# Substitutions in a minibinder against a bacterial SnoaL-like domain-containing protein

Target, the SnoaL-like domain-containing protein: MDIKSFISDWISLSNAFDTNKYLQKYNPDAILDDPSVGRKFIGHAGIKDYFTSYFIGYNTHTRLIKLDINNNEAHLEVEFTGEFPERKTGGIFDMTFKDGKIATVKADLI

Starting minibinder, 86 residues: MSVEELVEELIEIAERNFSGPEKFIILYFLKKTLRALRANGGREARRRLRRAARDILRMAEKSGDDSEAMKRFIRIIRRLLEELDQ

Folding the sequences together gives this model.
Amino acid sequence: MDIKSFISDWISLSNAFDTNKYLQKYNPDAILDDPSVGRKFIGHAGIKDYFTSYFIGYNTHTRLIKLDINNNEAHLEVEFTGEFPERKTGGIFDMTFKDGKIATVKADLI
Amino acid sequence: MSVEELVEELIEIAERNFSGPEKFIILYFLKKTLRALRANGGREARRRLRRAARDILRMAEKSGDDSEAMKRFIRIIRRLLEELDQ
């Protein structure tokens, strides 16, 4: 798979708040782990809850700062802007892929 | 109470009494500013804390939460803002 194009599209869907297409980027059993929230979000139902709560709920937009791809895994450094305190914060995503979709995501604030 | 002690109290209230996405957003920003204050308690750290405290106060006031924990939380944030203006 072309991970660079996939990530570009994933960010675009996130910034458009297109929940259905955003979820289709994930395997049905994908796991999103965000230590900043202190829990895991499992499958499309869990990831929908995460996206609704922290992205749609705070009008959060993502700007890609750096993308490193190694061994079919991606590390992203990003900037988030939104309706949370200070309006801006840094973040990371570490992704693995299976069958052309996201299998796992570790998300964290920096 | 000092600025640092007021922030610590806010964190404790949020950890013990709040739930949902607001809890984690509030805790993230309080802990982040507390770390900055402890590392370098200068003018910039206090200005950053003042901005975060104002935003958190707006979130708390708009929440519609009438609990005693939230009322106490709001009182302490207002006290924190007064202390930061000195």
């Amino acid at each position: 798979m072309d991970i660079k194009s996939f990530i570009s599209d994933w960010i675009s869907l996130s910034n458009a708040f297109d929940t259905n297409k955003y979820l289709q980027k994930y395997n049905p059993d994908a796991i999103l782990d965000d230590p900043s929230v202190g829990r895991k979000f499992i499958g499309h139902a869990g990831i929908k809850d995460y996206f609704t709560s922290y992205f749609i709920g705070y009008n959060t937009h993502t700007r890609l700062i750096k993308l490193d791809i190694n061994n079919n895994e991606a590390h992203l450094e990003v900037e988030f802007t939104g309706e949370f305190p200070e309006r801006k914060t840094g973040g990371i995503f570490d992704m693995t892929f299976k069958d052309g979709k996201i299998a796992t995501v570790k998300a964290d604030l920096i | 109470m000092s600025v640092e002690e007021l922030v610590e109290e806010l964190i404790e209230i949020a950890e013990r009494n709040f739930s949902g996405p607001e809890k984690f957003i509030i805790l993230y920003f309080l802990k982040k500013t507390l770390r900055a204050l402890r590392a370098n308690g200068g003018r910039e750290a206090r200005r950053r804390l003042r901005r975060a405290a104002r935003d958190i106060l707006r979130m708390a006031e708009k929440s519609g939460d009438d609990s005693e924990a939230m009322k106490r939380f709001i009182r302490i944030i207002r006290r924190l803002l007064e202390e930061l203006d000195q």

The site spans target residues S36 and V37 in a loop, helical S53, Y54 and Y58, a loop from F84 to R87, and strand residues K88, T89, L109 and I110. In helix 2 of the starting binder, P21, F24 and I25 cover the area around target V37, Y54 and Y58. Binder F29 lies against target F84, P85 and E86, while binder Y28 and K32 hydrogen-bond to target T89. From helix 3, binder R48 and D55 form salt bridges with target E86 and R87, respectively, and binder I56 and M59 rest on target P85.

All structures and binding changes described here come from computational prediction, and none has been measured experimentally. Each variant is compared with its parent, the best design up to that point.

## F29->M and K32->R

The helix 2 substitutions F29->M and K32->R are together predicted to be harmful. In the parent, F29 sits against target F84, P85 and E86, and K32 hydrogen-bonds to target T89. The variant cannot be placed reliably on the target, so its contacts are unknown. Trading a flat ring for a flexible chain may loosen the fit to the loop, but the two effects cannot be separated. The starting design remains the parent.

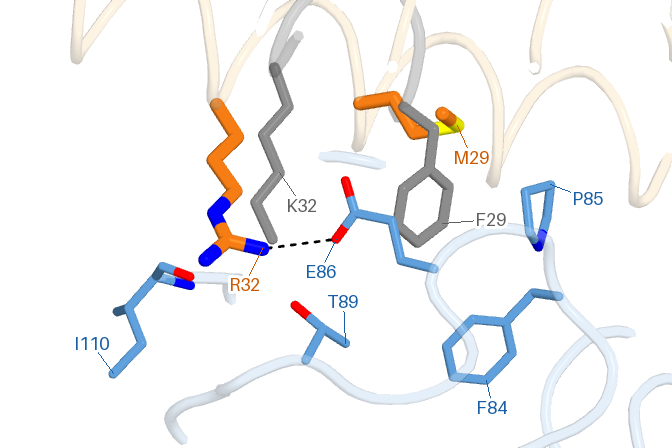
Binder F29->M and K32->R near target F84, P85, E86 and T89, with old side chains in gray, new ones in orange and target residues in blue. Each close-up shows one of several predicted models, with close polar atoms joined by dashes; the text counts only contacts that most of the models share.

## F24->V and Y28->H

With F24->V and Y28->H in helix 2, predicted affinity is much higher. V24 keeps the phenylalanine's contact with target V37 and adds target Y54. H28, like the tyrosine, hydrogen-bonds to target T89 and touches target L109. Elsewhere, binder A52 meets target E86, while target R87 loses both its salt bridge to binder D55 and its proximity to the like-charged binder R58.

The smaller side chains may let the helix seat better, although neither can be credited alone. Both are carried forward.

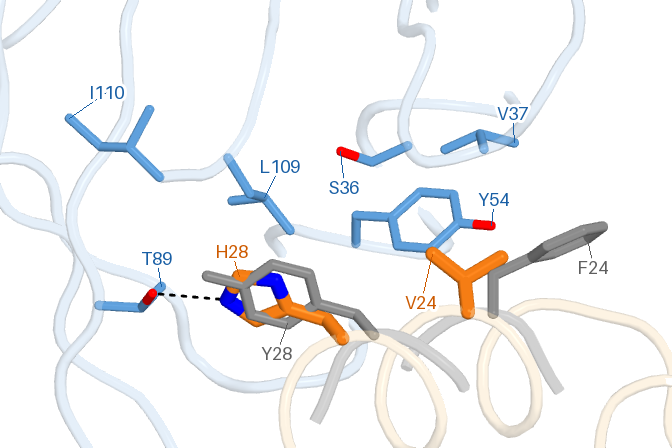
Binder F24->V and Y28->H with target V37, Y54, T89 and L109.

## R48->K and M59->W

The variant carrying R48->K and M59->W in helix 3 is expected to be a much weaker binder. Lysine only grazes target E86, where arginine forms a salt bridge, and tryptophan does not maintain the methionine's contact with target P85. Binder K32 also loses its hydrogen bond to target T89, and binder D55 and R58 are again close to target R87. Shorter reach at 48 and excess bulk at 59 could both contribute. Neither substitution is kept.

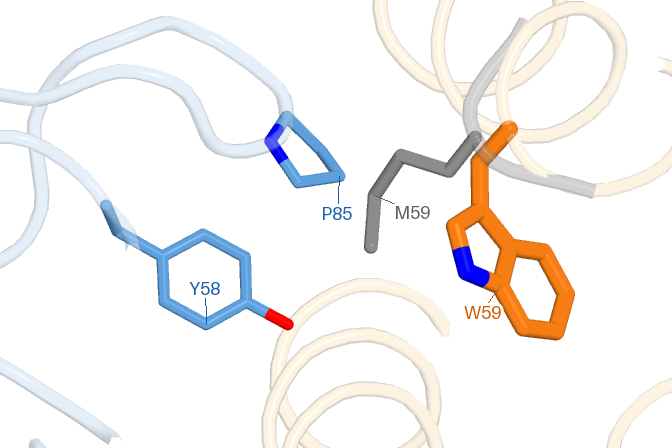
Binder M59->W with target Y58 and P85.

## P21->I and E22->M

Predicted binding is much weaker after P21->I and E22->M in helix 2. Isoleucine extends the proline's contact with target Y54 to S53 and Y58, and binder H28 gains target I110. Methionine gives up the glutamate's marginal contact with target Y58. These mostly added contacts do not explain the result. One possibility is that proline helps define the beginning of the helix. The parent is unchanged.

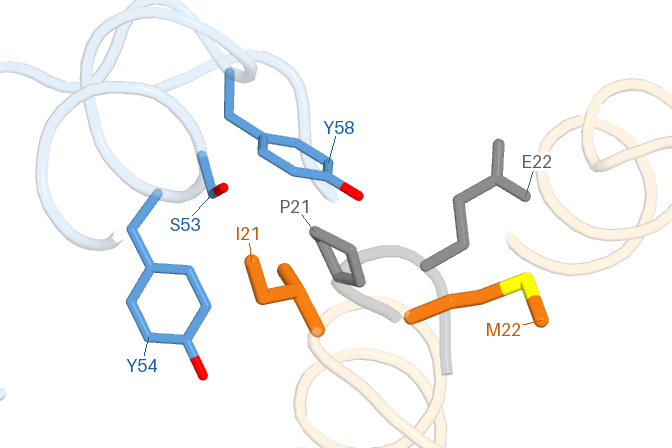
Binder P21->I and E22->M with target S53, Y54 and Y58.

## V24->D

On its own, V24->D in helix 2 is predicted to be very harmful. Valine lies against target V37 and Y54. Aspartate stays on Y54 and hydrogen-bonds to it, but loses V37, and the hydrogen bond from binder H28 to target T89 disappears. The new bond probably cannot repay the cost of drawing a charged group out of water onto a largely nonpolar patch. V24 stays.

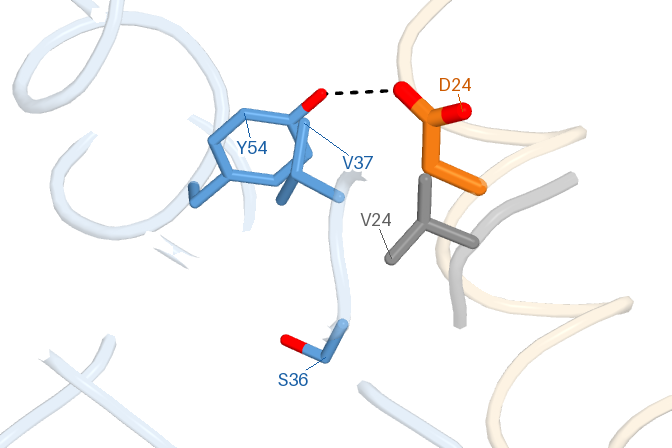
Binder V24->D with target S36, V37 and Y54.

## A52->S

The helix 3 substitution A52->S is predicted to be helpful. Alanine already touches target E86, and serine preserves that contact while adding a hydrogen bond. A hydroxyl seems well suited here because it gives the glutamate a polar partner with little extra bulk. This variant becomes the parent.

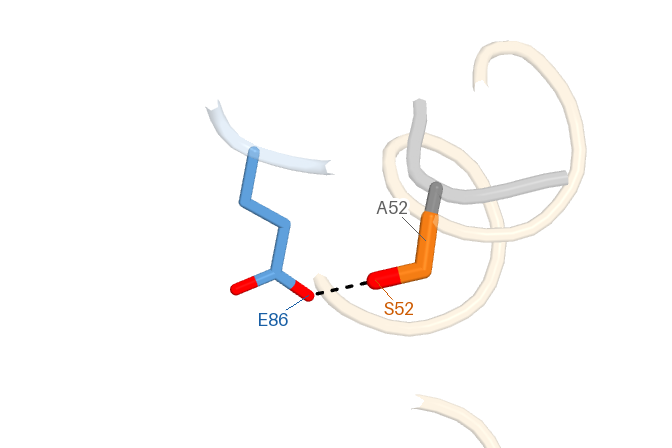
Binder A52->S with target E86.

## P21->I and S52->R

Combining P21->I in helix 2 with S52->R in helix 3 gives much lower predicted affinity. In the parent, P21 rests on target Y54 and Y58, and S52 hydrogen-bonds to target E86. No dependable bound arrangement emerges for the variant. Arginine may be too large for the position despite its complementary charge. P21->I is also suspect, given its earlier pairing with E22->M, but is not isolated in either case. Both substitutions are dropped.

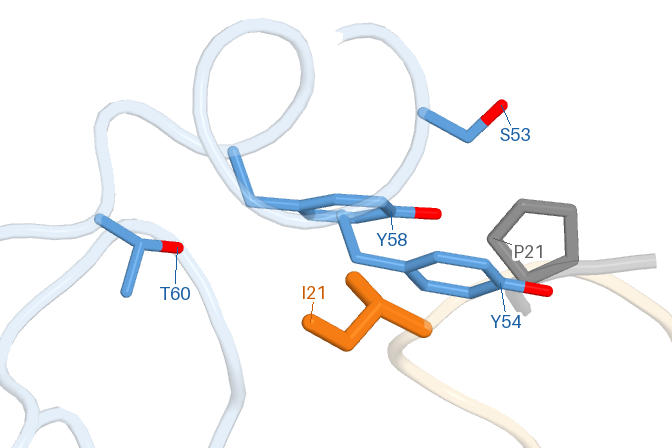
Binder P21->I with target S53, Y54 and Y58.

## H28->N and R48->H

With H28->N in helix 2 and R48->H in helix 3, predicted binding is much weaker. H28 engages target T89 and L109 in the parent, and R48 pairs with target E86, whereas neither replacement holds a lasting contact.

The binder also shifts. Its G20 forms a backbone hydrogen bond with target S36, and its P21 and E22 meet target V37 and Y54, respectively. Binder V24 loses those two residues, and binder I25 leaves target Y58. This suggests that one or both original side chains help hold the helices in register. The parent is retained.

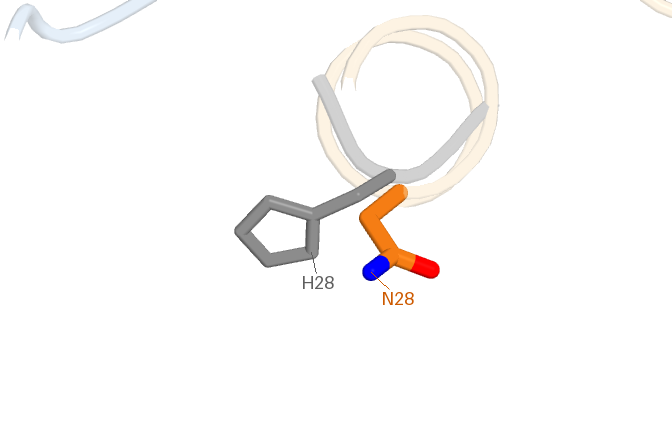
Binder H28->N, with the old binder superimposed on the new pose and no target residue near enough to draw.

## R51->V

R51->V in helix 3 is predicted to be harmless, leaving affinity about the same. Arginine has no consistent target partner in the parent, while valine touches target E86. A nonpolar contact with this charged residue apparently adds little, and the substitution is not carried forward.

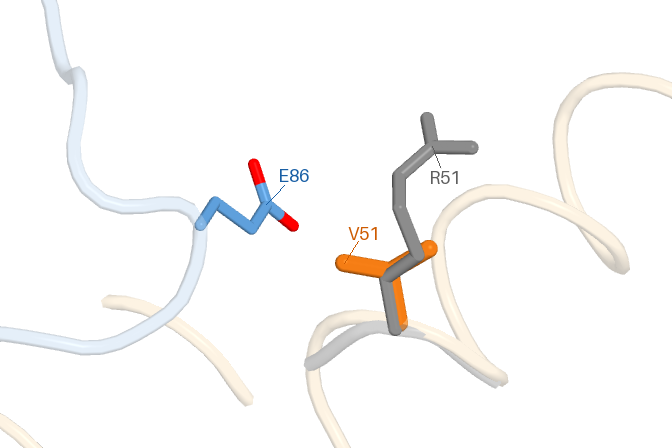
Binder R51->V with target E86.

## F29->L

The helix 2 variant F29->L is expected to be a much weaker binder. Phenylalanine contacts target F84, P85, E86 and T89, but with leucine the binder's placement is too uncertain to assign contacts. Because leucine is also hydrophobic, the result suggests that the size and flat shape of the phenyl ring matter against this loop. F29 is retained.

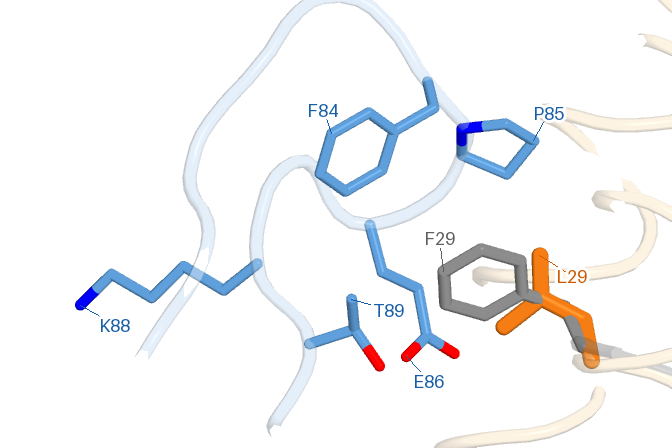
Binder F29->L with target F84, P85, E86 and T89.

## R48->M

Predicted affinity is lower with R48->M in helix 3. Arginine lies along target E86 and forms a salt bridge with it, whereas methionine only brushes it. Methionine is long and flexible but uncharged, so this single substitution points to a contribution from arginine's charged tip. The parent keeps R48.

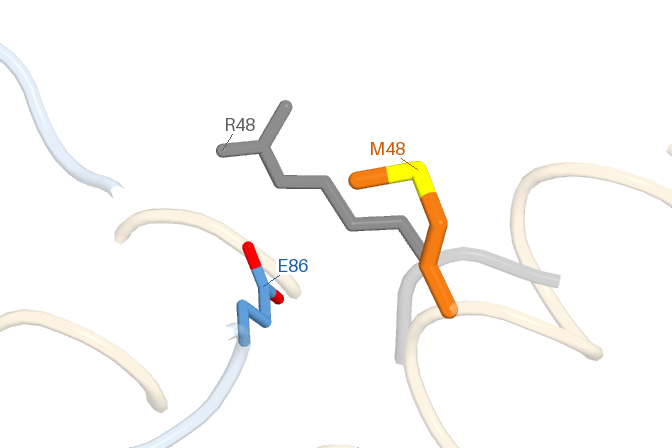
Binder R48->M with target E86.

## E22->S and D55->N

Together, E22->S in helix 2 and D55->N in helix 3 are predicted to be harmful. Position 22 goes from a glancing contact with target Y58 to a backbone hydrogen bond with it. Position 55 stays against target P85, but its hydrogen bond moves from the backbone of target E86 to that of P85. The packing of binder S52 likewise moves from E86 to P85, and binder H28 loses its bond to target T89.

Asparagine can donate a hydrogen bond where aspartate only accepts, which may favor a different alignment on the loop, though its effect is not isolated. Neither substitution is kept.

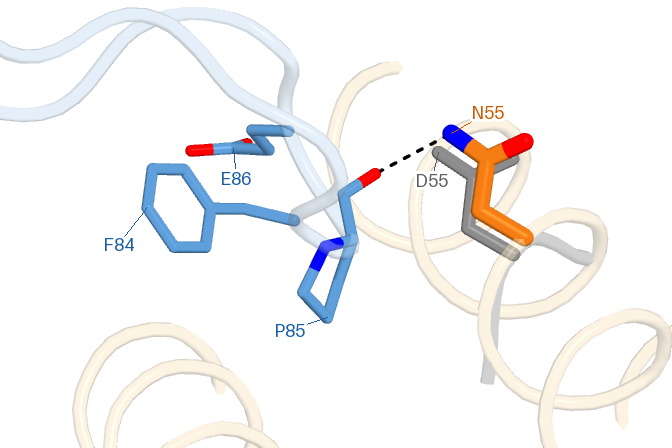
Binder D55->N with target F84, P85 and E86.

## F29->W and R48->S

Pairing F29->W in helix 2 with R48->S in helix 3 makes predicted binding weaker. Tryptophan retains target F84, P85 and T89 and adds a hydrogen bond to the P85 backbone, but loses target E86. Serine replaces the salt bridge to E86 with a hydrogen bond, and binder H28 no longer bonds to T89. Losing the charge at 48 could account for the decline, as with R48->M, so the effect of tryptophan remains uncertain. The parent stands.

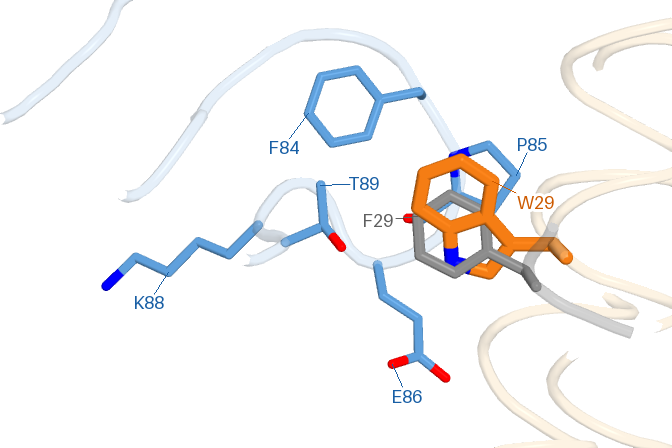
Binder F29->W with target F84, P85, E86 and T89.

## T33->N and R58->E

With T33->N in helix 2 and R58->E in helix 3, predicted binding is much stronger. Threonine scarcely reaches target E86, whereas asparagine hydrogen-bonds to it. Position 58 has no persistent target contact before or after. Binder R51 now touches E86 and sits near the like-charged target R87.

The added hydrogen bond is a plausible cause, and a negative charge at 58 might also suit R87 from a distance. Their shares are unresolved, and both substitutions pass into the new parent.

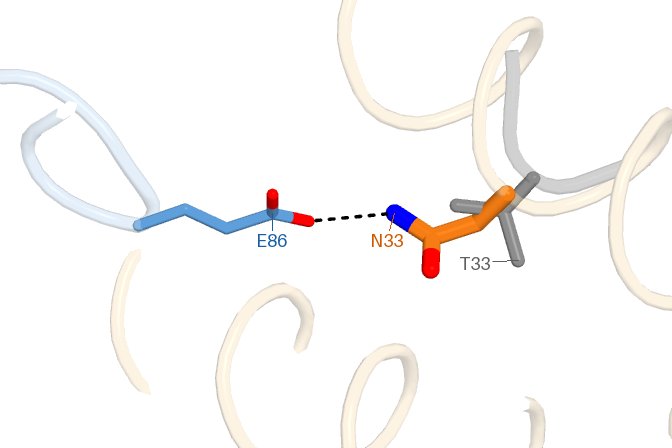
Binder T33->N with target E86.

## E22->L and F29->H

The helix 2 pair E22->L and F29->H gives much lower predicted affinity. Leucine, like glutamate, only skims target Y58. Histidine stays on target P85 and hydrogen-bonds to its backbone, but lacks the phenylalanine's contacts with target F84, E86 and T89. Binder R51 also moves away from target E86 and R87. Reduced coverage by the smaller, more polar ring is the likelier explanation, consistent with F29->L. The variant is set aside.

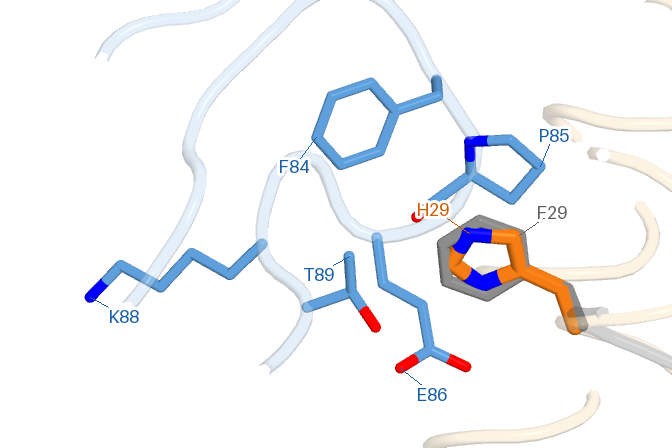
Binder F29->H with target F84, P85, E86 and T89.

## I25->V and S52->M

The variant with I25->V in helix 2 and S52->M in helix 3 is expected to be a weaker binder. Valine keeps the isoleucine's partners, target Y58 and P85. Methionine touches target E86 without the serine's hydrogen bond. Binder K32 gains a bond to target T89 and contact with target I110, while binder H28 loses its packing against T89. The missing hydroxyl, a looser fit at 25, or both may be responsible. The parent is unchanged.

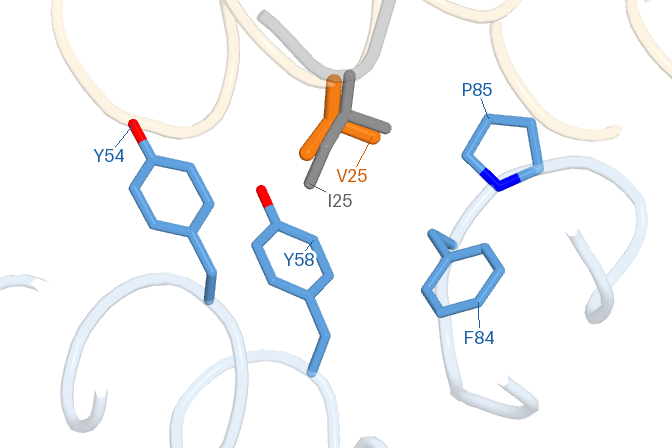
Binder I25->V with target Y54, Y58, F84 and P85.

## I25->V and D55->N

I25->V in helix 2 combined with D55->N in helix 3 is predicted to be very harmful. Valine again retains target Y58 and P85, and asparagine again moves the hydrogen bond from the backbone of target E86 to that of P85. Binder K32 bonds to target T89, but packing is lost between binder H28 and T89 and between binder R51 and E86. Both substitutions occur in other variants with weaker predicted binding, so each may carry a cost, though neither is tested alone. Neither is adopted.

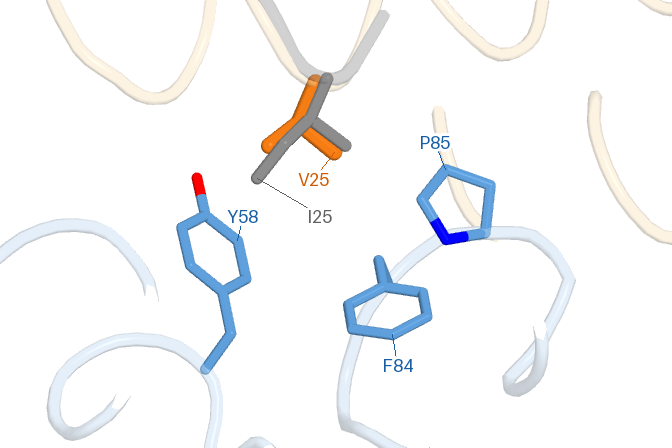
Binder I25->V with target Y58, F84 and P85.

## The final design and what the predictions favor

The best design carries F24->V, Y28->H, T33->N, A52->S and R58->E. Its predicted binding is much stronger than that of the starting design, and its interface is modelled with confidence.

Final sequence: MSVEELVEELIEIAERNFSGPEKVIILHFLKKNLRALRANGGREARRRLRRSARDILEMAEKSGDDSEAMKRFIRIIRRLLEELDQ

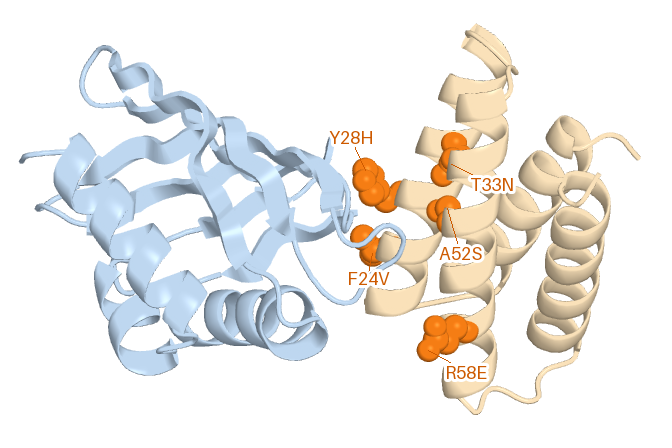
The whole final complex, with the target in pale blue, the binder in pale orange and side chains that differ from the start as orange spheres.

On binder helix 2, the predictions favor a compact nonpolar residue at 24 against target V37 and Y54, together with histidine at 28 against target T89, L109 and I110. They favor phenylalanine at 29, spanning target F84, P85, E86 and T89. Binder P21 on target Y54 and binder I25 on target Y58 and P85 appear worth keeping, although that evidence comes from paired substitutions.

Around target E86, the predictions favor polar partners from the binder: serine at 52, asparagine at 33 (introduced with glutamate at 58), aspartate at 55 for the backbone, and arginine at 48, although the final model shows that arginine packing without its salt bridge. Binder I56 and M59 provide nonpolar cover for target P85.

The clearest things to avoid, by prediction, are a negative charge at 24, leucine at 29 and an uncharged replacement such as methionine at 48. Paired substitutions also cast doubt on isoleucine at 21, histidine at 29, large residues at 52 and asparagine at 55. A new hydrogen bond is most promising when it leaves the existing packing intact.